Designing a minibinder against SsrA-binding protein

The binder covers a surface of bacterial SsrA-binding protein made of strands, loops and the edges of helices. Hydrophobic side chains and exposed backbone lie there among several lysines and arginines.

Target sequence: MAAAGKTPKKGAKSADDGTKVIATNRRARREYEILDTVEAGLVLRGSEVKSLRDAKVQLAEGFGRIKNGEAWLHAVHISPWISTGLHDRIDPERIRKLLLNKHEIERLGARQDQEHLTLVPLSIYFKGGRAKVELGLARGRKDWDKRQAIAQRDADREARKAMSRRMSGKDAV

Starting binder, 73 residues: QDPPGRNVIDDPEEIREIVRALRRVVKEEGFTPEDFDIIFEEVREYLRGPNREEALELLRALRRELFPGDASQ

Predicted starting complex, target first:
Amino acid sequence: MAAAGKTPKKGAKSADDGTKVIATNRRARREYEILDTVEAGLVLRGSEVKSLRDAKVQLAEGFGRIKNGEAWLHAVHISPWISTGLHDRIDPERIRKLLLNKHEIERLGARQDQEHLTLVPLSIYFKGGRAKVELGLARGRKDWDKRQAIAQRDADREARKAMSRRMSGKDAV
Amino acid sequence: QDPPGRNVIDDPEEIREIVRALRRVVKEEGFTPEDFDIIFEEVREYLRGPNREEALELLRALRRELFPGDASQ
């Protein structure tokens, strides 16, 4: 009887198997064909874990990068859990280490290079009280990919111009 | 039984690379001992095989290096 599930308000998803989904990346599923997925651990500060528990995270701009045999998560925003007056705040979009075994890193890296694929965070969740990220190996959709690439180039160009005006002569390294 | 390559860390070279990366991240971003212990437990979850004890010892040594005045644990 469906009556017992009447208060299904809360993302009861985590209660099904001990997993509590904190955020999903709906934009990624729309803009990409997801060819493969893998669970990764995430190197976090304790305050970031606290912020995740409150769902203070945005995945939409996030991407994974494999470099020198290591996996890194870029451009994921986790709002800091910070008191007033402190200058040693955590950068909300700091690059974070992903915990994946070497076999998976090599497998994903080889496909990414040969097929020009992107690693995207599809969801972030708690499993047994520990934060996990579902990573997707993704291909841009055919027509969408072309339009998205042009839009991204233009957005990046505008962001660099804005940053350059604001910082005046600061070069990227 | 899970697939063999699913998030298992047992390669000595990989363990050393993780330690090197953690040293950099912790130093550059000002992690506390509590932050490190959270990371330690996360890494321990993936450690398997004959190199597990070596890996745990490397992580304990790293903790002592990074937080020399802190209580072990």

All structures here are generated by a model, and the effects on binding are predicted from them, not measured. Each step is compared with the reference, the best design so far, which at first is the starting binder.

1. Is the L22F/E29K/E42N/E45F variant predicted to be a stronger binder than the reference, or a weaker one? A far weaker one, with no reliable placement on the target. Binder Glu29, Glu42 and Glu45 form salt bridges with target Arg94, Lys132 and Arg130, respectively. Removing these acids and adding a lysine probably suits this basic surface poorly, while phenylalanine may crowd target Val43.

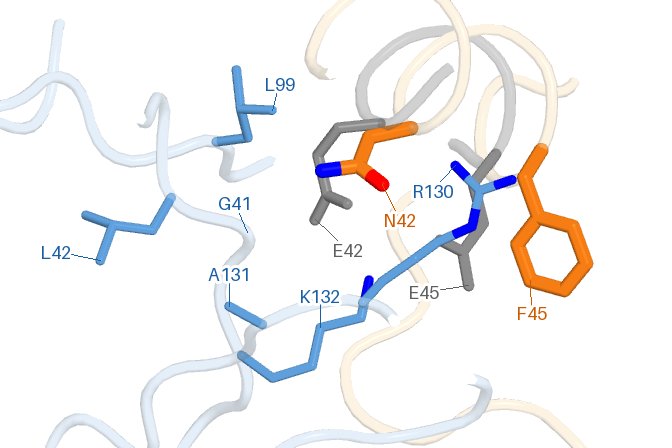
E42N/E45F overlaid on the reference pose near target Arg130 and Lys132, with old side chains gray, new ones orange and target residues blue. In every panel, a dashed line is a polar contact in that particular model; the description keeps to bonds found in a majority of the models.

2. Is V8A/V25S/E42Q expected to retain less affinity than the reference? Yes, much less, and its position is uncertain. Binder Val8 bonds to target Asn101 through its backbone, which alanine could also do. Serine, however, offers target Trp72 less hydrophobic surface than binder Val25 does, and glutamine cannot form a salt bridge with target Lys132.

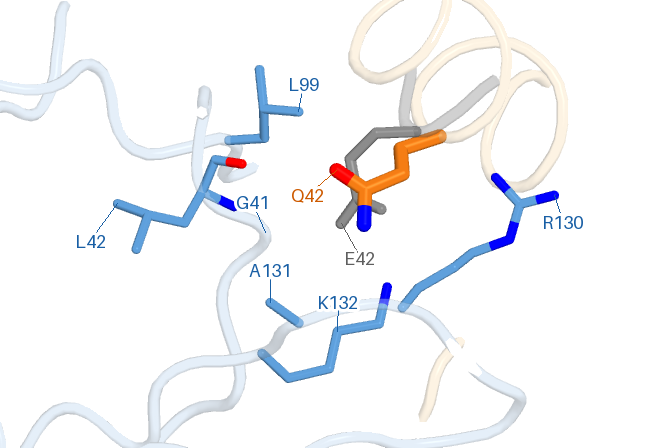
E42Q on the reference pose, near target Leu99 and Lys132.

3. What does D11G/E17D/E29S do to predicted affinity? It reduces it sharply, leaving no dependable pose. Binder Asp11 and Glu17 have no steady partners on the target, so losing the salt bridge from Glu29 to target Arg94 is a plausible cause. Aspartate and serine may also destabilize the binder's first helix.

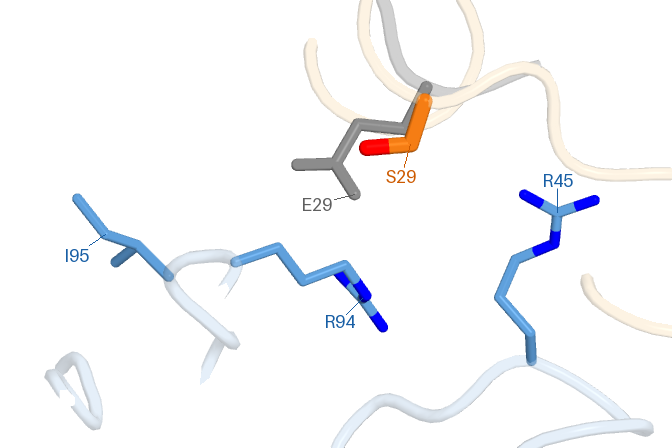
E29S on the reference pose, beside target Arg45 and Arg94.

4. Which better describes V8I/D11N/I38T/E42M in the model: stronger than the reference, or weaker? Far weaker, and the complex is poorly defined. Threonine shrinks binder Ile38, which rests on target Gly46, and methionine removes the charge facing target Lys132. Neither effect can be separated from the two loop changes.

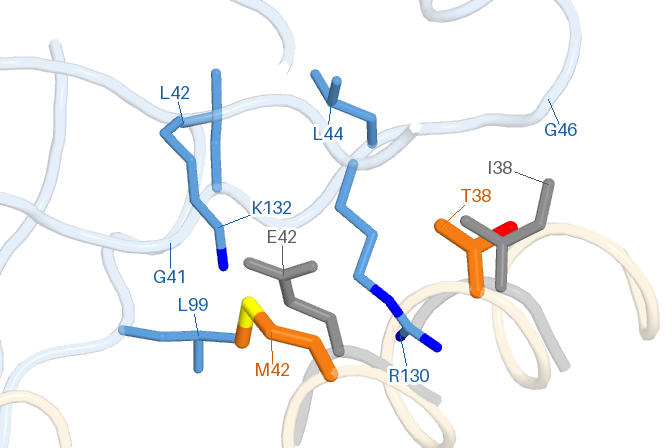
E42M/I38T on the reference pose, near target Gly46, Leu99 and Lys132.

5. Does E29Q/D35E/I38V retain less computed affinity than the reference? Yes, far less, with no convincing fit. Binder Asp35 pairs with target Arg45 and hydrogen-bonds to the backbone of target Gly46, a geometry that the longer glutamate may spoil. The other changes neutralize binder Glu29 and trim Ile38, so several mild substitutions could be adding up.

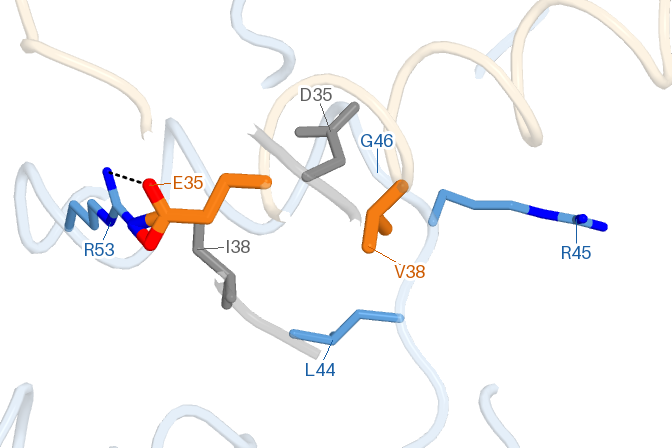
D35E/I38V beside target Arg45 and Gly46.

6. What is A21E/F31E/D35W expected to do to affinity? Lower it greatly, and the model cannot place the binder reliably. Binder Phe31 lies against target Val43, Arg45 and Arg94, where glutamate would replace a broad ring with a charge. Tryptophan forfeits the salt bridge to target Arg45. Any attraction between the new Glu21 and target Lys97 apparently fails to compensate.

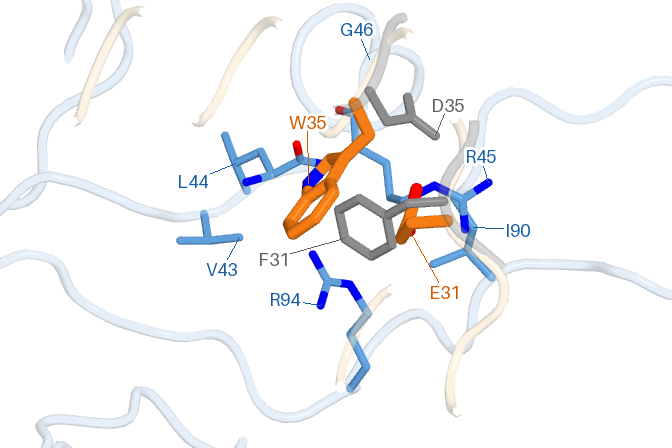
F31E/D35W on the reference pose, near target Val43, Arg45 and Arg94.

7. Is E17D/F31Y/D35L modelled as a stronger binder or a weaker one? A much weaker one, of uncertain orientation. Tyrosine keeps the ring of binder Phe31 but adds a hydroxyl to accommodate. Leucine can make none of the polar bonds from binder Asp35 to target Arg45 and Gly46, which may be the larger cost.

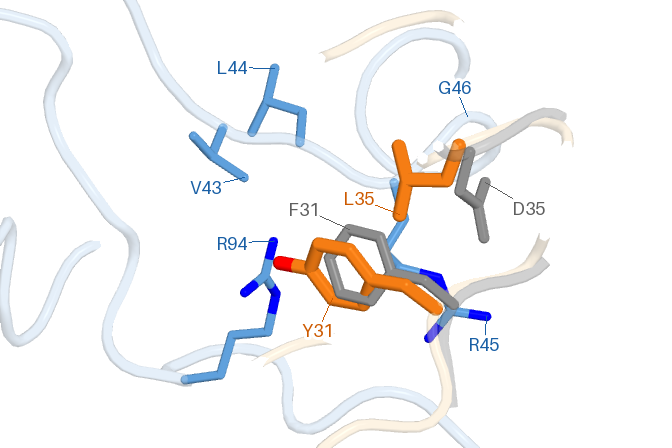
F31Y/D35L on the reference pose, beside target Val43, Arg45 and Gly46.

8. Is R6H/V8S/E42Y predicted to hold less affinity than the reference? Yes, much less, and no trustworthy pose emerges. Binder Arg6 only brushes target Asn101 and Glu104, and Val8 bonds through its backbone. Suspicion therefore falls on tyrosine, whose rigid ring may fit badly where binder Glu42 meets target Gly41 and Leu99.

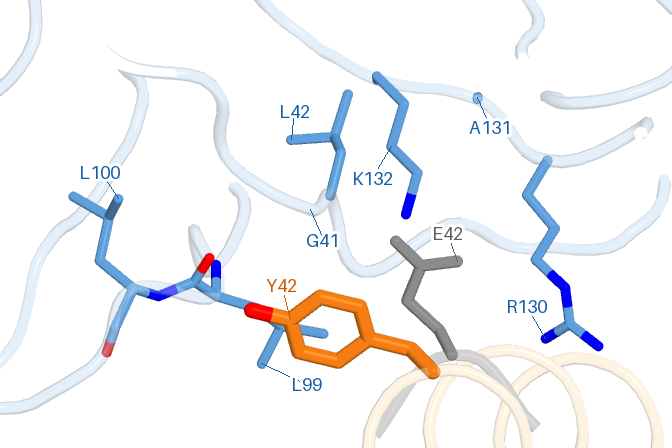
E42Y on the reference pose, near target Gly41, Leu99 and Lys132.

9. What does V8A/G30L/I39A/E42Q do to computed affinity? It raises it, and this variant becomes the reference. Binder Gln42 trades the salt bridge for hydrogen bonds to the backbone of target Leu42 and Ala131, and leans on target Arg130. Binder Ala8 keeps the backbone bond to target Asn101, while Leu30 and Ala39 make only glancing contact. The new bonds may explain the gain, though no change is isolated. Since V8A/E42Q also appears in step 2, V25S now looks the likelier problem there.

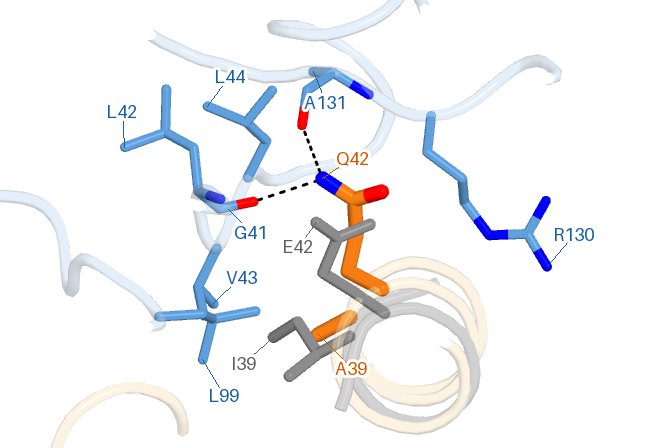
E42Q/I39A beside target Leu42, Val43, Arg130 and Ala131.

10. Which better describes the prediction for L30G/Q42E/R44K: stronger binding, or weaker? Far weaker, and in a different pose. Binder Glu42 now meets target Ser47 and Leu86, while Gly30 and Lys44 have no lasting contacts. Binder Arg44 sits near the like charge of target Arg130 in the reference, but lysine is positive too. The two reversions may undo what helps in step 9.

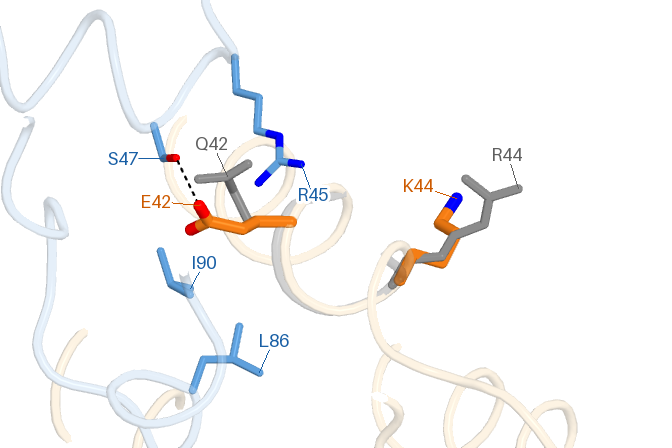
Q42E/R44K near target Ser47 and Leu86, with the reference binder laid onto the variant's pose.

11. Does P3G/V25P/L30R/D35E retain less predicted affinity? Yes, far less, without a settled placement. Proline probably disrupts the helix where binder Val25 meets target Trp72. Arginine brings positive charge near target Arg45 and Arg89, and binder Asp35 is again lengthened.

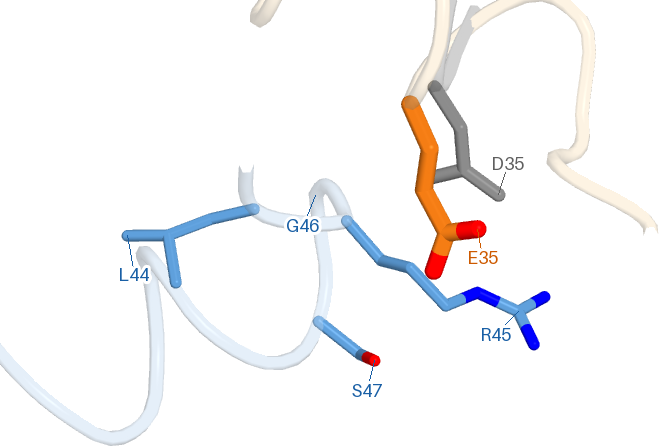
D35E on the reference pose, beside target Arg45 and Gly46.

12. How does N7F/I9V/V25A/E29Q affect modelled affinity? It cuts it steeply, and the pose is doubtful. Binder Asn7 hydrogen-bonds to the backbone of target Leu99 and Asn101, which a phenylalanine side chain cannot do. Trimming binder Ile9 and Val25 probably loosens the packing against target Asn101 and Trp72, and the acid near target Arg94 disappears.

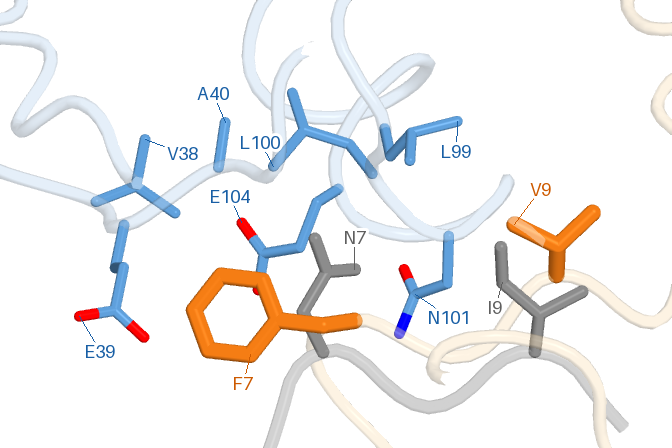
N7F/I9V beside target Leu99, Leu100 and Asn101.

13. Should P4I/I9L/R24E/E45L be expected to bind more strongly than the reference, or more weakly? Much more weakly, with no clear docking position. Binder Arg24 pairs with target Glu70, and binder Glu45 with target Arg130 and Lys132. Reversing the first charge and erasing the second probably matters more than reshaping binder Ile9 beside target Asn101.

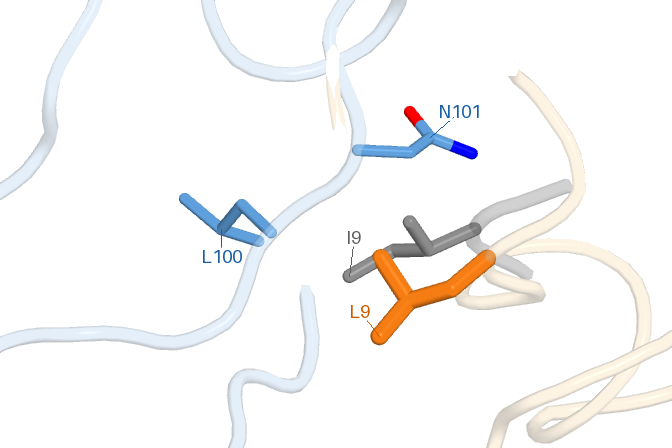
I9L on the reference pose, near target Leu100 and Asn101.

14. Is A8S/A21P/F31R/Q42K computed to retain less affinity? Yes, far less, and the arrangement is unreliable. Proline may distort the helix facing target Lys97. Replacing binder Phe31 and Gln42 with basic residues puts positive charges beside target Arg45, Arg94 and Arg130, where repulsion is likely.

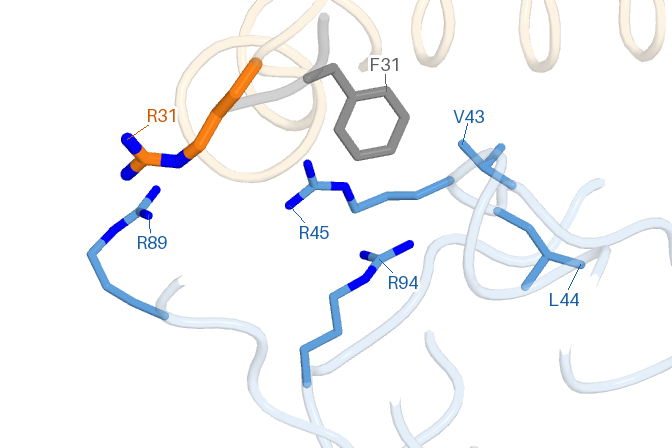
F31R on the reference pose, near target Val43, Arg45 and Arg94.

15. What does P4R/E13V/E29Q do to expected affinity? It reduces it heavily, leaving the binder's position unresolved. Valine removes the salt bridge from binder Glu13 to target Lys102, and glutamine neutralizes the residue against target Arg94. Binder Pro4 only grazes target Glu39, so the lost acids seem the likelier cause.

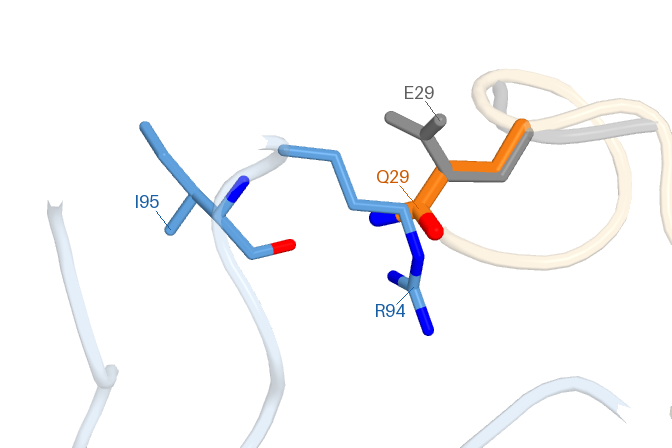
E29Q on the reference pose, beside target Arg94 and Ile95.

16. Is E17S/A21S/A55G predicted to be a stronger binder than the reference, or a weaker one? A far stronger one, and it becomes the reference. Binder Ser21 keeps alanine's contact with target Lys97 and adds target Trp72, while binder Ser17 just reaches target Glu70. Binder Gly55 has no steady target contact. Elsewhere, binder Ile9 gains packing on target Leu100, but Asn7 and Gln42 lose their bonds to target Leu99 and Ala131. Small polar side chains may suit this patch, though these modest shifts do not fully explain so large a gain.

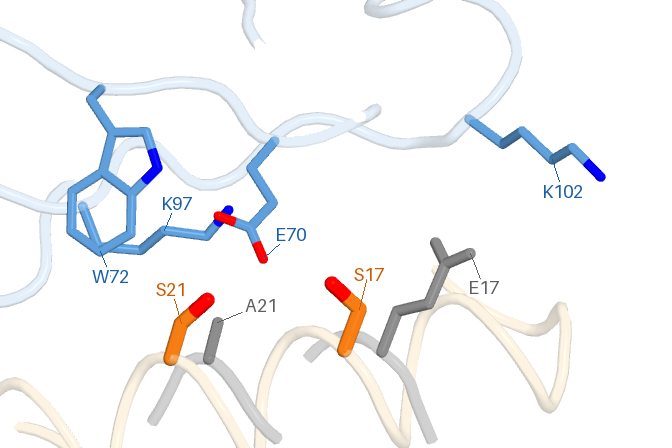
A21S/E17S beside target Glu70, Trp72 and Lys97.

17. Does E14Q/Q42L/A71P retain less modelled affinity than the reference? No, it holds more, and all three changes carry forward. Binder Leu42 gives up glutamine's bond to the backbone of target Leu44 and nestles against target Gly41, Leu42, Val43, Leu99 and Arg130, suggesting that a branched hydrophobic side chain fits well there. Binder Gln14 keeps its bond to target Lys102 and adds one to the backbone of target Leu100, plausibly because an amide can donate hydrogen bonds. Binder Pro71 has no steady partner. Binder Asp11 gains a salt bridge to target Lys102 and binder Ile18 meets target Lys97, while binder Phe31 leaves target Arg94. No single change can take the credit.

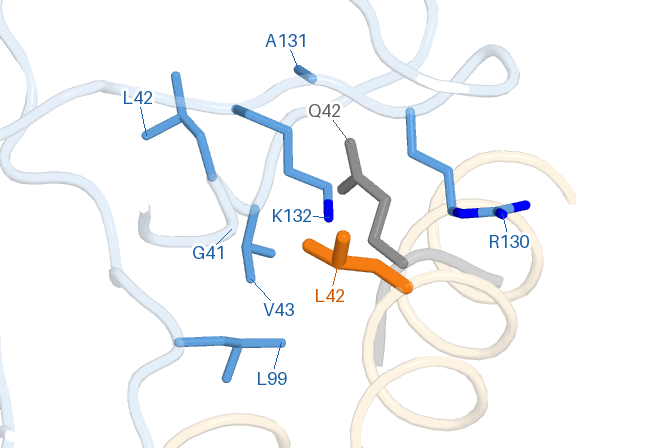
Q42L among target Gly41, Leu42, Val43, Leu99 and Arg130.

18. What does I18Y/E29A/I38Y do to predicted affinity? It reduces it greatly, so the reference stands. Binder Tyr18 still lies on target Lys97 and Leu99 and adds a bond to the backbone of target Leu100. Binder Ala29 keeps the contacts with target Arg45 and Arg94, and binder Tyr38 reaches target Val49 and Gly129. These contacts do not explain the loss, although strain from the rings or the missing negative charge might contribute.

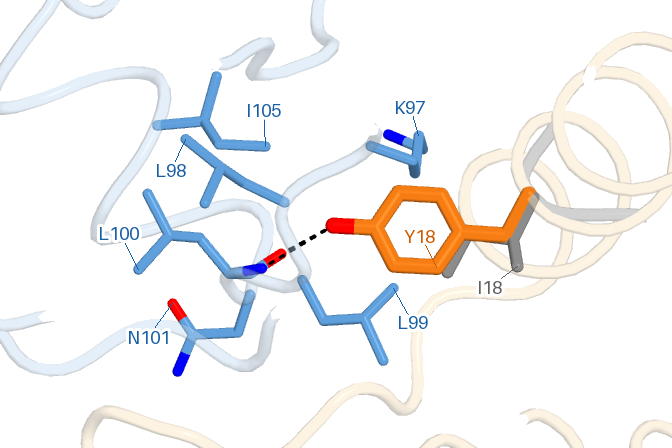
I18Y beside target Lys97, Leu99 and Leu100.

The best design overall comes from step 17. It carries V8A/E14Q/E17S/A21S/G30L/I39A/E42L/A55G/A71P, has a confidently modelled interface, and is predicted to bind far more strongly than the starting binder.

Final sequence: QDPPGRNAIDDPEQIRSIVRSLRRVVKEELFTPEDFDIAFELVREYLRGPNREEGLELLRALRRELFPGDPSQ

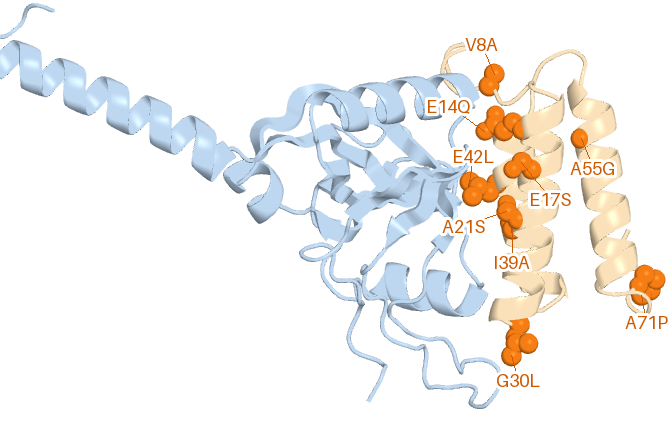
The final complex, with the target pale blue, the binder pale orange and side chains that differ from the start as orange spheres.

The predictions favor a binder with hydrophobic packing at its center: Phe31 on target Val43, Leu44 and Arg45, Val25 on target Trp72, and Ile18, Leu42 and Val43 around target Leu99. Binder position 42 need not be acidic, since glutamine and then leucine each appear in an improved design.

Around that center, they favor binder acids facing target bases: Asp11 with Lys102, Glu29 near Arg94, Asp35 with Arg45, and Glu45 with Arg130 and Lys132. Neutral polar groups complete the final interface. Binder Ser17 and Ser21 bond to target Glu70, Gln14 bonds to the target backbone, and the backbone of the binder's opening loop holds target Asn101.

The predictions argue against proline in the middle of the first helix, added positive charge near the target's arginines, and replacing binder Val25, Glu29, Phe31, Asp35 or Glu45. Because every step combines several changes, these preferences remain inferences.